Engineer: The target is an ABM domain-containing protein from Bacteroidota, with this sequence: MTTPLHSAKGMIAILFLTALFHCQPTAAQETKKMIRLAKIIVDSSQLEAYNSALKTQMNAAIQQEPGVLTYYAVAEKTAPNHITILEIYADKIAYQSHIKTAHFLRYKETVKNMVTSLVLVDVNLIGAVSKPD

The starting design is a 66-residue minibinder: MSEEEEKKEVEKVLKLYEEFYDKAENGMPFEEFERQSKETEKGLTPSMRKFFRWLMAEIIALYLSQ

The two are predicted to dock like this:
């Protein structure tokens, strides 16, 4: 059995899908967002190049994909090669579309030798508030 | 590995990614997807296995997000 010991340990939550038999999909069902954290460790010597490629991809996604709703990337102050990206998609279909886009695949290819660890974590949104832009 | 050889290996991995994406989209069961993915890795160099696994994580997330 292949283990994740030579890569970052993945934590993948399994969600049970519940459907109502006789109801038309509600707005809540049709607008169920898909929310992920991408936890990335970058080769420190390539951090500037990685951050540049990441920002290019993030901007392209927000500009070109209506279903990519939120894209925040932060780095730890004392370990700036430890990056967490909050990704919010309108639904699963938006995510499926995103991972086939040219800008996503170009980013993955550009950074393939810069990323030393990748962990994708499905999360639930507890709350999201901000001041108006 | 020469620059030309690396470009060909990267193109090979990206084509494999597209094929596995299509298999998942067309309803391949996760156990069969995982089996074929592990078999496919055997034909890749160590560096391309890492790249392939990183890409495949995105598709695996689709299986586990619902």
């Amino acid at each position: 059995m292949t283990t994740p010991l030579h890569s970052a340990k993945g934590m993948i939550a399994i969600l049970f899908l519940t459907a109502l038999f006789h109801c038309q999909p509600t707005a809540a069902q049709e607008t169920k967002k898909m929310i992920r954290l991408a936890k990335i460790i970058v080769d420190s010597s390539q951090l500037e190049a990685y951050n540049s490629a990441l920002k290019t991809q993030m901007n392209a996604a927000i500009q070109q994909e209506p279903g990519v709703l939120t894209y925040y990337a932060v780095a730890e102050k004392t370990a700036p090669n430890h990056i967490t990206i909050l990704e919010i998609y309108a639904d699963k279909i938006a995510y499926q579309s995103h991972i086939k886009t040219a800008h996503f695949l170009r980013y993955k290819e550009t950074v393939k030798n810069m990323v030393t660890s990748l962990v994708l974590v499905d999360v639930n949104l507890i709350g999201a508030v901000s001041k108006p832009d | 590995m020469s620059e030309e050889e690396e470009k060909k290996e990267v193109e090979k991995v990206l084509k494999l990614y597209e094929e596995f994406y299509d298999k998942a989209e067309n309803g391949m069961p996760f156990e069969e997807f995982e089996r074929q993915s592990k078999e496919t890795e055997k034909g890749l160099t160590p560096s391309m296995r890492k790249f392939f696994r990183w890409l495949m994580a995105e598709i695996i997330a689709l299986y586990l997000s619902q």

How does it sit on the target?

Analyst: The structures and the changes in binding all come from computational predictions, not from measurements. The binder uses its first and third helices. On the first, E6 forms a salt bridge with target K112, V10 meets target E109 and K112, and Y17 and Y21 hydrogen-bond to the target backbone at I99 and Q96. On the third, F51, W54 and L55 gather around target K108, with W54 also reaching target V111, K112, V115 and L118. Further along, binder E58 and L62 meet target Y95.

Engineer: What does Y21->L do in the first helix?

Analyst: The calculation favors it, making this the best design so far. Leucine gives up the tyrosine's contacts with target Q96 but still rests against I99 and K100. Binder E25 now reaches Q96 and forms a salt bridge with K100, so the smaller side chain may let its neighbor settle closer.

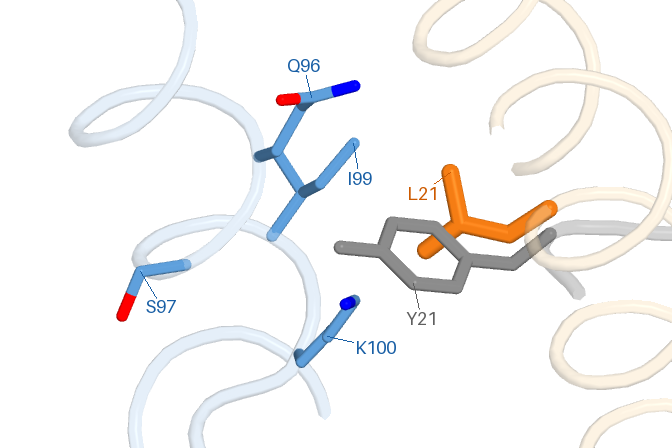
Y21->L is shown with the old side chain in gray, the new one in orange, and target Q96, S97, I99 and K100 in blue. The close-ups each come from a single predicted structure, whose polar contacts are dashed; the description keeps to bonds found in a majority of the models.

Engineer: With L21 carried forward, how does L62->R fare in the third helix?

Analyst: It is predicted to be very harmful. Leucine lies against target K92, Y95 and Q96, whereas arginine retains only Q96. The likely cost is lost nonpolar contact, perhaps compounded by a positive charge near K92. Leucine stays.

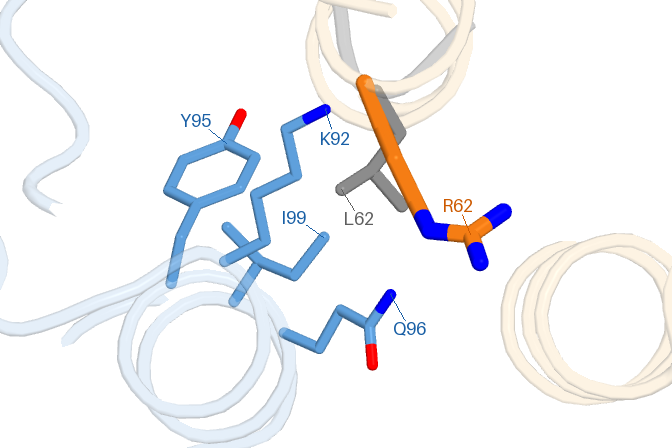
L62->R is shown beside target K92, Y95, Q96 and I99.

Engineer: And E58->L, one turn earlier?

Analyst: That is strongly disfavored by the calculation. The glutamate hydrogen-bonds to target Y95, pairs with the charge of K108, and lies against I99 and F104. The leucine variant cannot be placed reliably on the target, so its contacts are unknown, though leucine can supply neither a salt bridge nor a side-chain hydrogen bond.

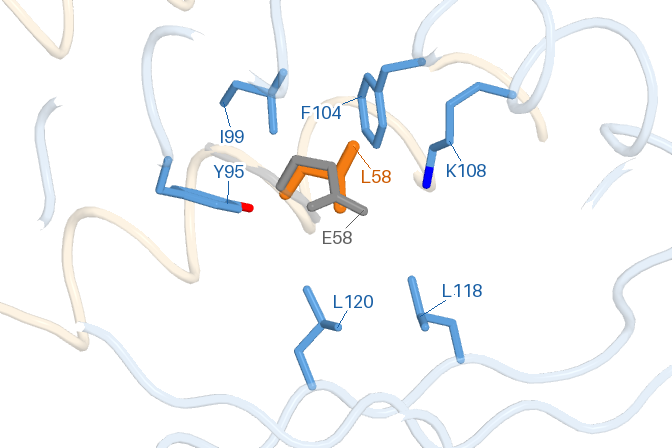
E58->L is overlaid on the earlier design's pose, among target Y95, I99, F104 and K108.

Engineer: What about E6->I, near the binder's amino terminus?

Analyst: It is predicted to be harmless, with no gain, so E6 stays. The salt bridge to target K112 disappears, and isoleucine finds no lasting partner. That charge pair apparently contributes little, as is common for salt bridges open to water.

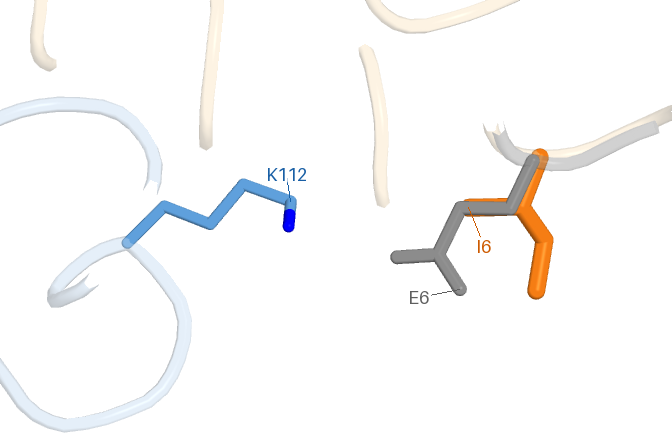
E6->I is shown with target K112.

Engineer: How does the trial of E58->R come out?

Analyst: The calculation strongly disfavors it, and no dependable binding arrangement emerges. Arginine puts a positive charge where glutamate pairs with target K108 and bonds to Y95. Repulsion and extra bulk are plausible causes, but there are no reliable new contacts to check them against.

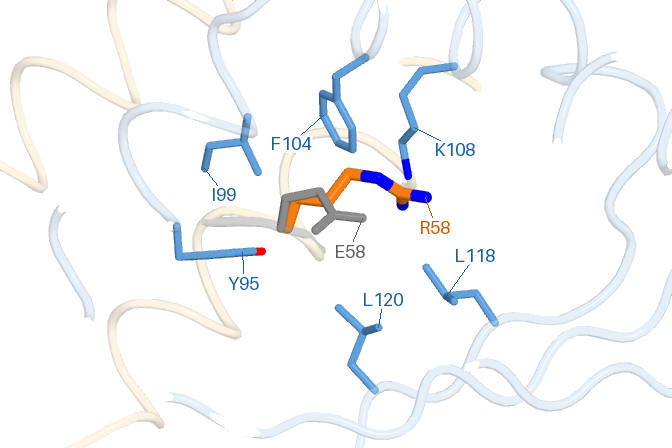
E58->R is overlaid on the earlier design's pose, near target Y95, I99, F104 and K108.

Engineer: What happens with L55->D in the third helix?

Analyst: This replacement is predicted to be very harmful. Leucine rests against target K108, and aspartate forms a salt bridge with it instead. Meanwhile, binder E58 loses its own bridge to that lysine and its contact with target I99. The new acid seems to compete for K108, displacing a more valuable interaction.

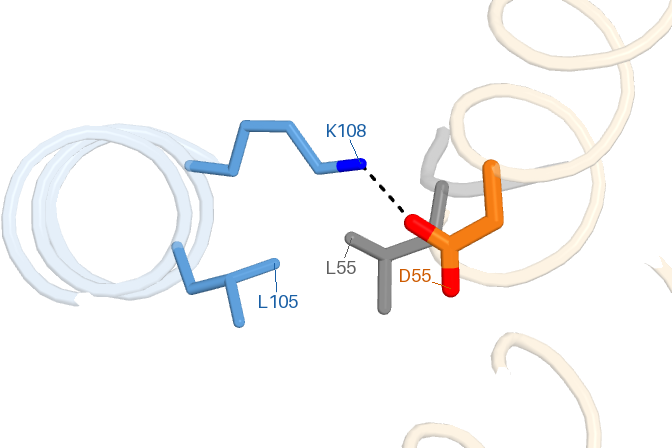
L55->D is shown next to target L105 and K108.

Engineer: And L55->F at the same position?

Analyst: It is disfavored too, though less severely. Phenylalanine keeps the contact with target K108 and adds L105, so the contacts alone don't explain the decline. The rigid ring may fit less comfortably than leucine, which is retained.

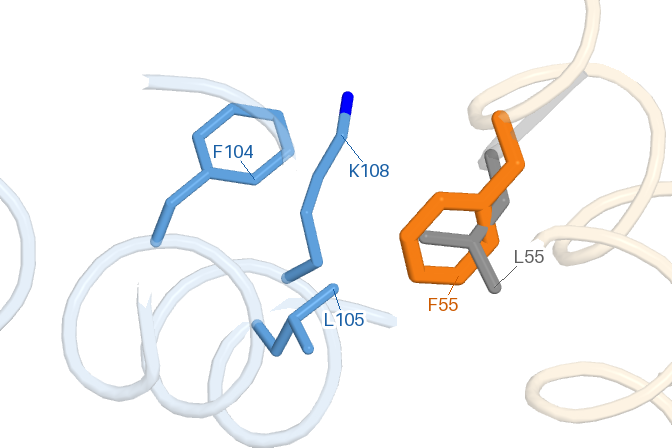
L55->F is shown with target F104, L105 and K108.

Engineer: What does the calculation make of E58->I?

Analyst: It strongly disfavors the replacement. Isoleucine still touches target I99, F104 and K108, and its backbone still bonds to Y95, but the side-chain hydrogen bond and salt bridge are gone. Binder W54 also loses contact with target K108 and V111. Together, the leucine, arginine and isoleucine variants suggest that filling this space is insufficient without the carboxylate.

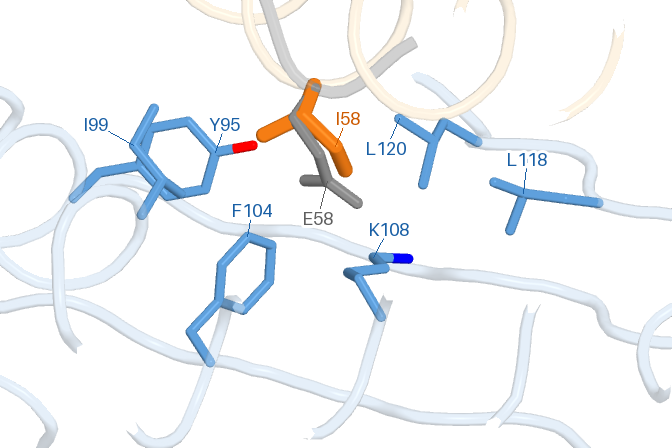
E58->I is shown among target Y95, I99, F104, K108, L118 and L120.

Engineer: How about A57->T, next door?

Analyst: The calculation is indifferent to it. Alanine only grazes target L118 and L120, while threonine makes fuller contact with L118. Binder F51 loses its contact with target K108, and with no net benefit, alanine stays.

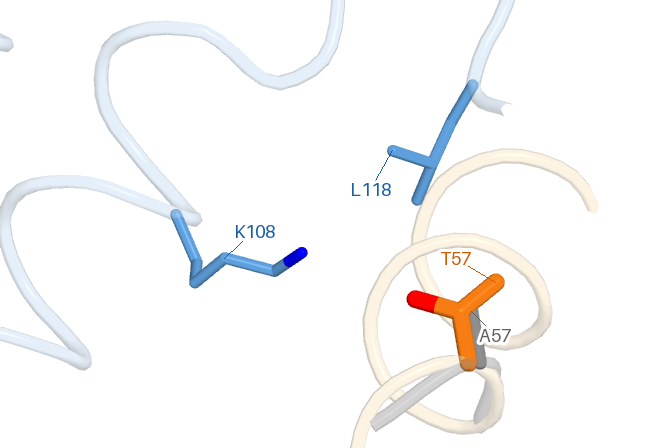
A57->T is shown near target K108 and L118, with the old binder overlaid on the new pose.

Engineer: Back in the first helix, what comes of L21->W?

Analyst: It is predicted to be harmful. Tryptophan touches target Q96 as well as I99 and K100, but the binder shifts. New contacts appear, including binder L14 with target L105, while binder E25 loses target Q96 and binder W54 loses its packing with target K108 and V111. Since leucine also outranks tyrosine, this site seems to suit a smaller side chain than either aromatic.

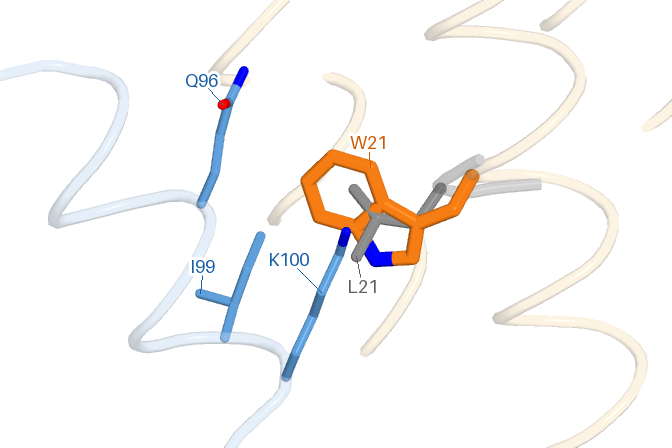
L21->W is shown against target Q96, I99 and K100.

Engineer: What about L64->H, at the end of the third helix?

Analyst: It is neither favored nor disfavored, and is not kept. Both leucine and histidine merely brush target D122, so the position probably lies too far toward the edge for this change to matter.

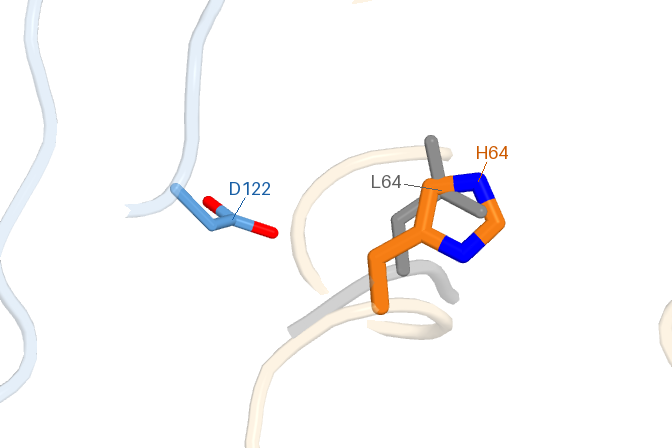
L64->H is shown beside target D122.

Engineer: How does F51->E do, earlier in that helix?

Analyst: It is predicted to be harmless but no help. Phenylalanine lies along target K108, E109 and K112. Glutamate forms a salt bridge with K112, but it sits near the like charge of E109, and binder E6 loses its own bridge to K112. The gains and losses may cancel, and F51 stays.

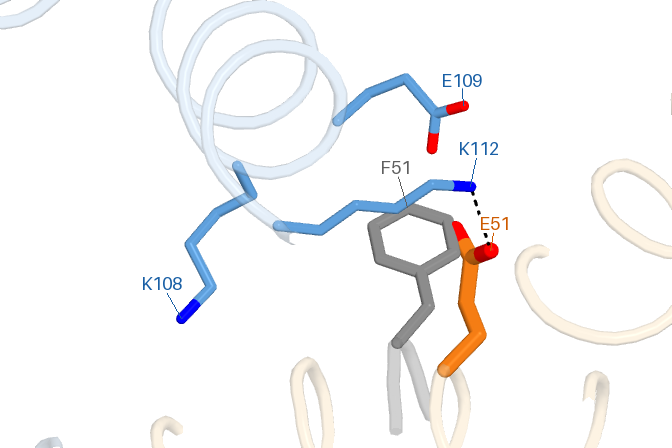
F51->E is shown with target K108, E109 and K112.

Engineer: And Y17->G in the first helix?

Analyst: That trial is strongly disfavored. Tyrosine hydrogen-bonds to the backbone of target I99 and leans on L105, while glycine holds no stable contact. Binder E58 also loses touch with I99. Besides removing those interactions, glycine may make the helix less stable.

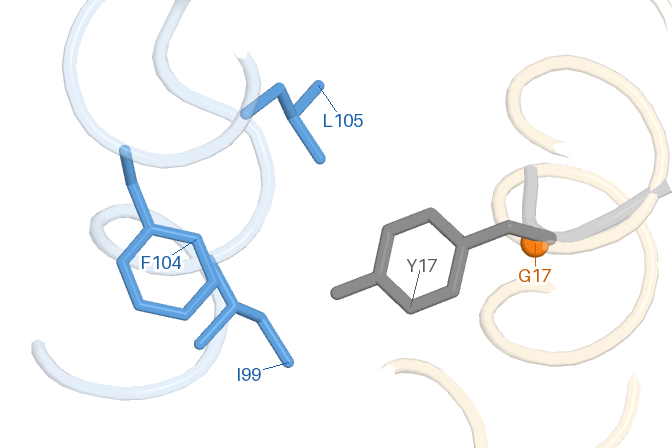
Y17->G is shown near target I99, F104 and L105.

Engineer: What is the outcome for F51->M?

Analyst: The prediction is neutral, so the best design so far is unchanged. Methionine keeps the contacts with target E109 and K112 and lets go of K108. Elsewhere, binder W54 loses some packing while binder E25 and S47 gain hydrogen bonds. Given the similar result with glutamate, position 51 does not appear to need a ring.

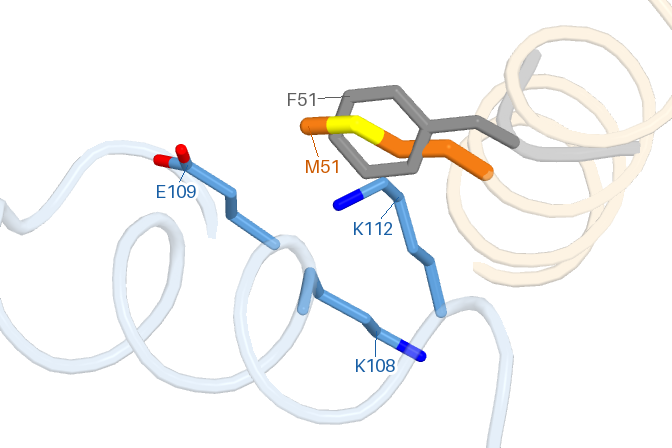
F51->M is shown alongside target K108, E109 and K112.

Engineer: What does A61->F do in the third helix?

Analyst: It is predicted to be helpful, and joins L21 in the best design so far. Alanine scarcely reaches target M34, R36 and Y95. Phenylalanine settles against all of them, plus L120 and D122 on the target's strands. The ring probably fills vacant space between the target's helix and strands. Binder Q66 also gains a backbone hydrogen bond to D122, although binder S65 loses contact with M34.

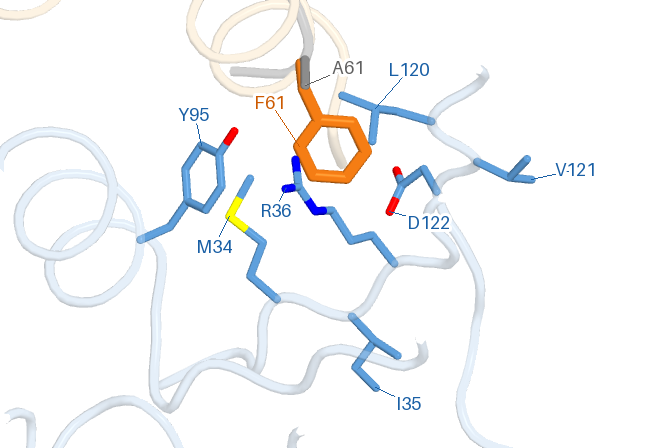
A61->F is shown among target M34, R36, Y95, L120 and D122.

Engineer: With L21 and F61 in place, how does E25->I fare in the first helix?

Analyst: The calculation has no real preference, so E25 stays. Isoleucine preserves the contact with target Q96 and drops the salt bridge to K100. That bridge therefore looks dispensable, which cautions against crediting it for the benefit of Y21->L.

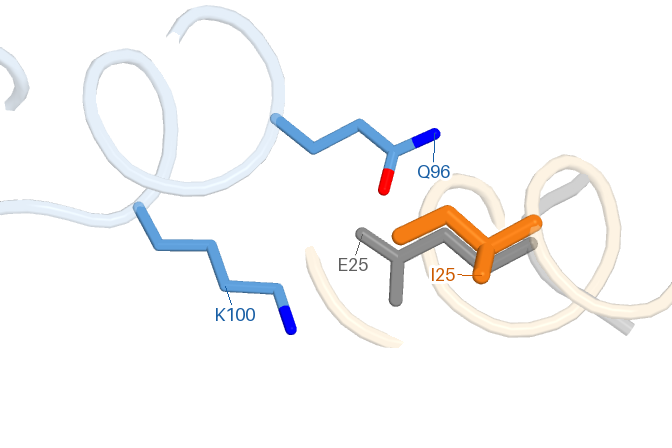
E25->I is shown with target Q96 and K100.

Engineer: And A57->V?

Analyst: It is predicted to be harmless, without improving anything. Valine meets target L120 more fully than alanine does, and binder F61 extends to target V121. As with threonine, a little more contact here brings no evident reward, and alanine is retained.

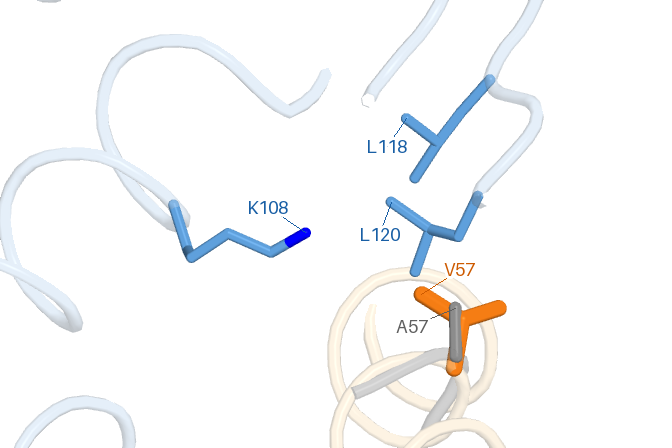
A57->V is shown near target K108, L118 and L120.

Engineer: What about V10->L in the first helix?

Analyst: The calculation disfavors it, so valine stays. Both side chains touch target E109, and binder E6 loses its salt bridge to target K112. Because E6->I loses that bridge harmlessly, the contacts don't readily explain this result.

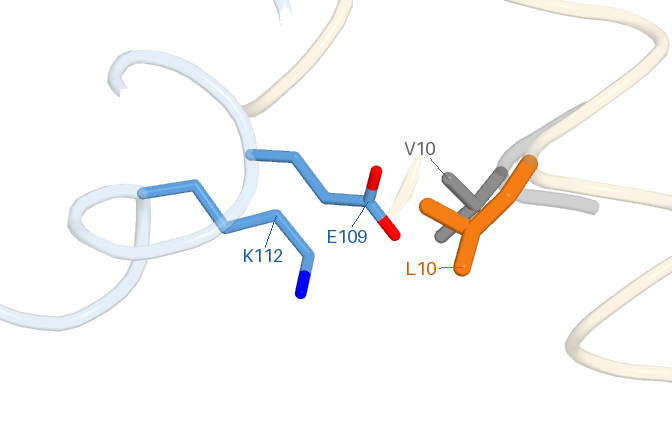
V10->L is shown beside target E109 and K112.

Engineer: Which design is best overall?

Analyst: The one carrying Y21->L and A61->F, which the calculation strongly favors over the start and models with a confident interface. Its sequence is: MSEEEEKKEVEKVLKLYEEFLDKAENGMPFEEFERQSKETEKGLTPSMRKFFRWLMAEIIFLYLSQ

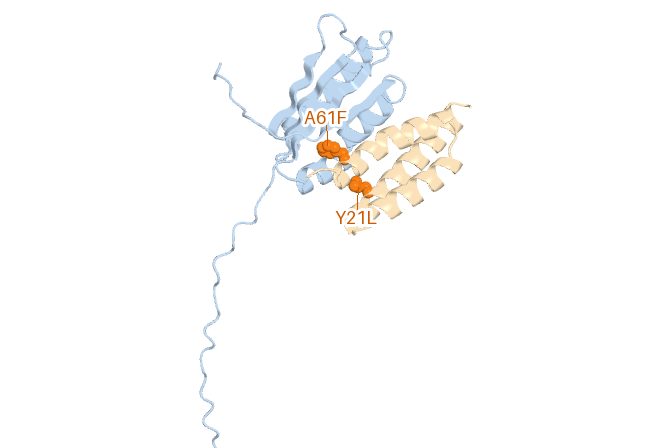
The whole final complex is shown with the target in pale blue, the binder in pale orange, and the side chains that differ from the start as orange spheres.

Engineer: So what does this target want from a binder?

Analyst: The predictions favor a glutamate at binder position 58, surrounded by well-fitted nonpolar side chains. In the final model, it hydrogen-bonds to target Y95 and forms salt bridges with R36 and K108. They also favor tyrosine at 17 to reach the backbone of target I99, phenylalanine at 61 against the target's strands, leucines at 21, 55 and 62, and valine over leucine at 10. Binder W54 makes broad contact, though no trial tests it directly. Binder positions 6, 25, 51, 57 and 64 tolerate the replacements tried.

The predictions argue against removing the carboxylate at 58, placing a competing acid at 55, stripping the side chain from 17, or putting arginine at 62. Aromatic bulk is predicted to help at 61, where there seems to be room, but at 21 and 55 the calculation prefers leucine.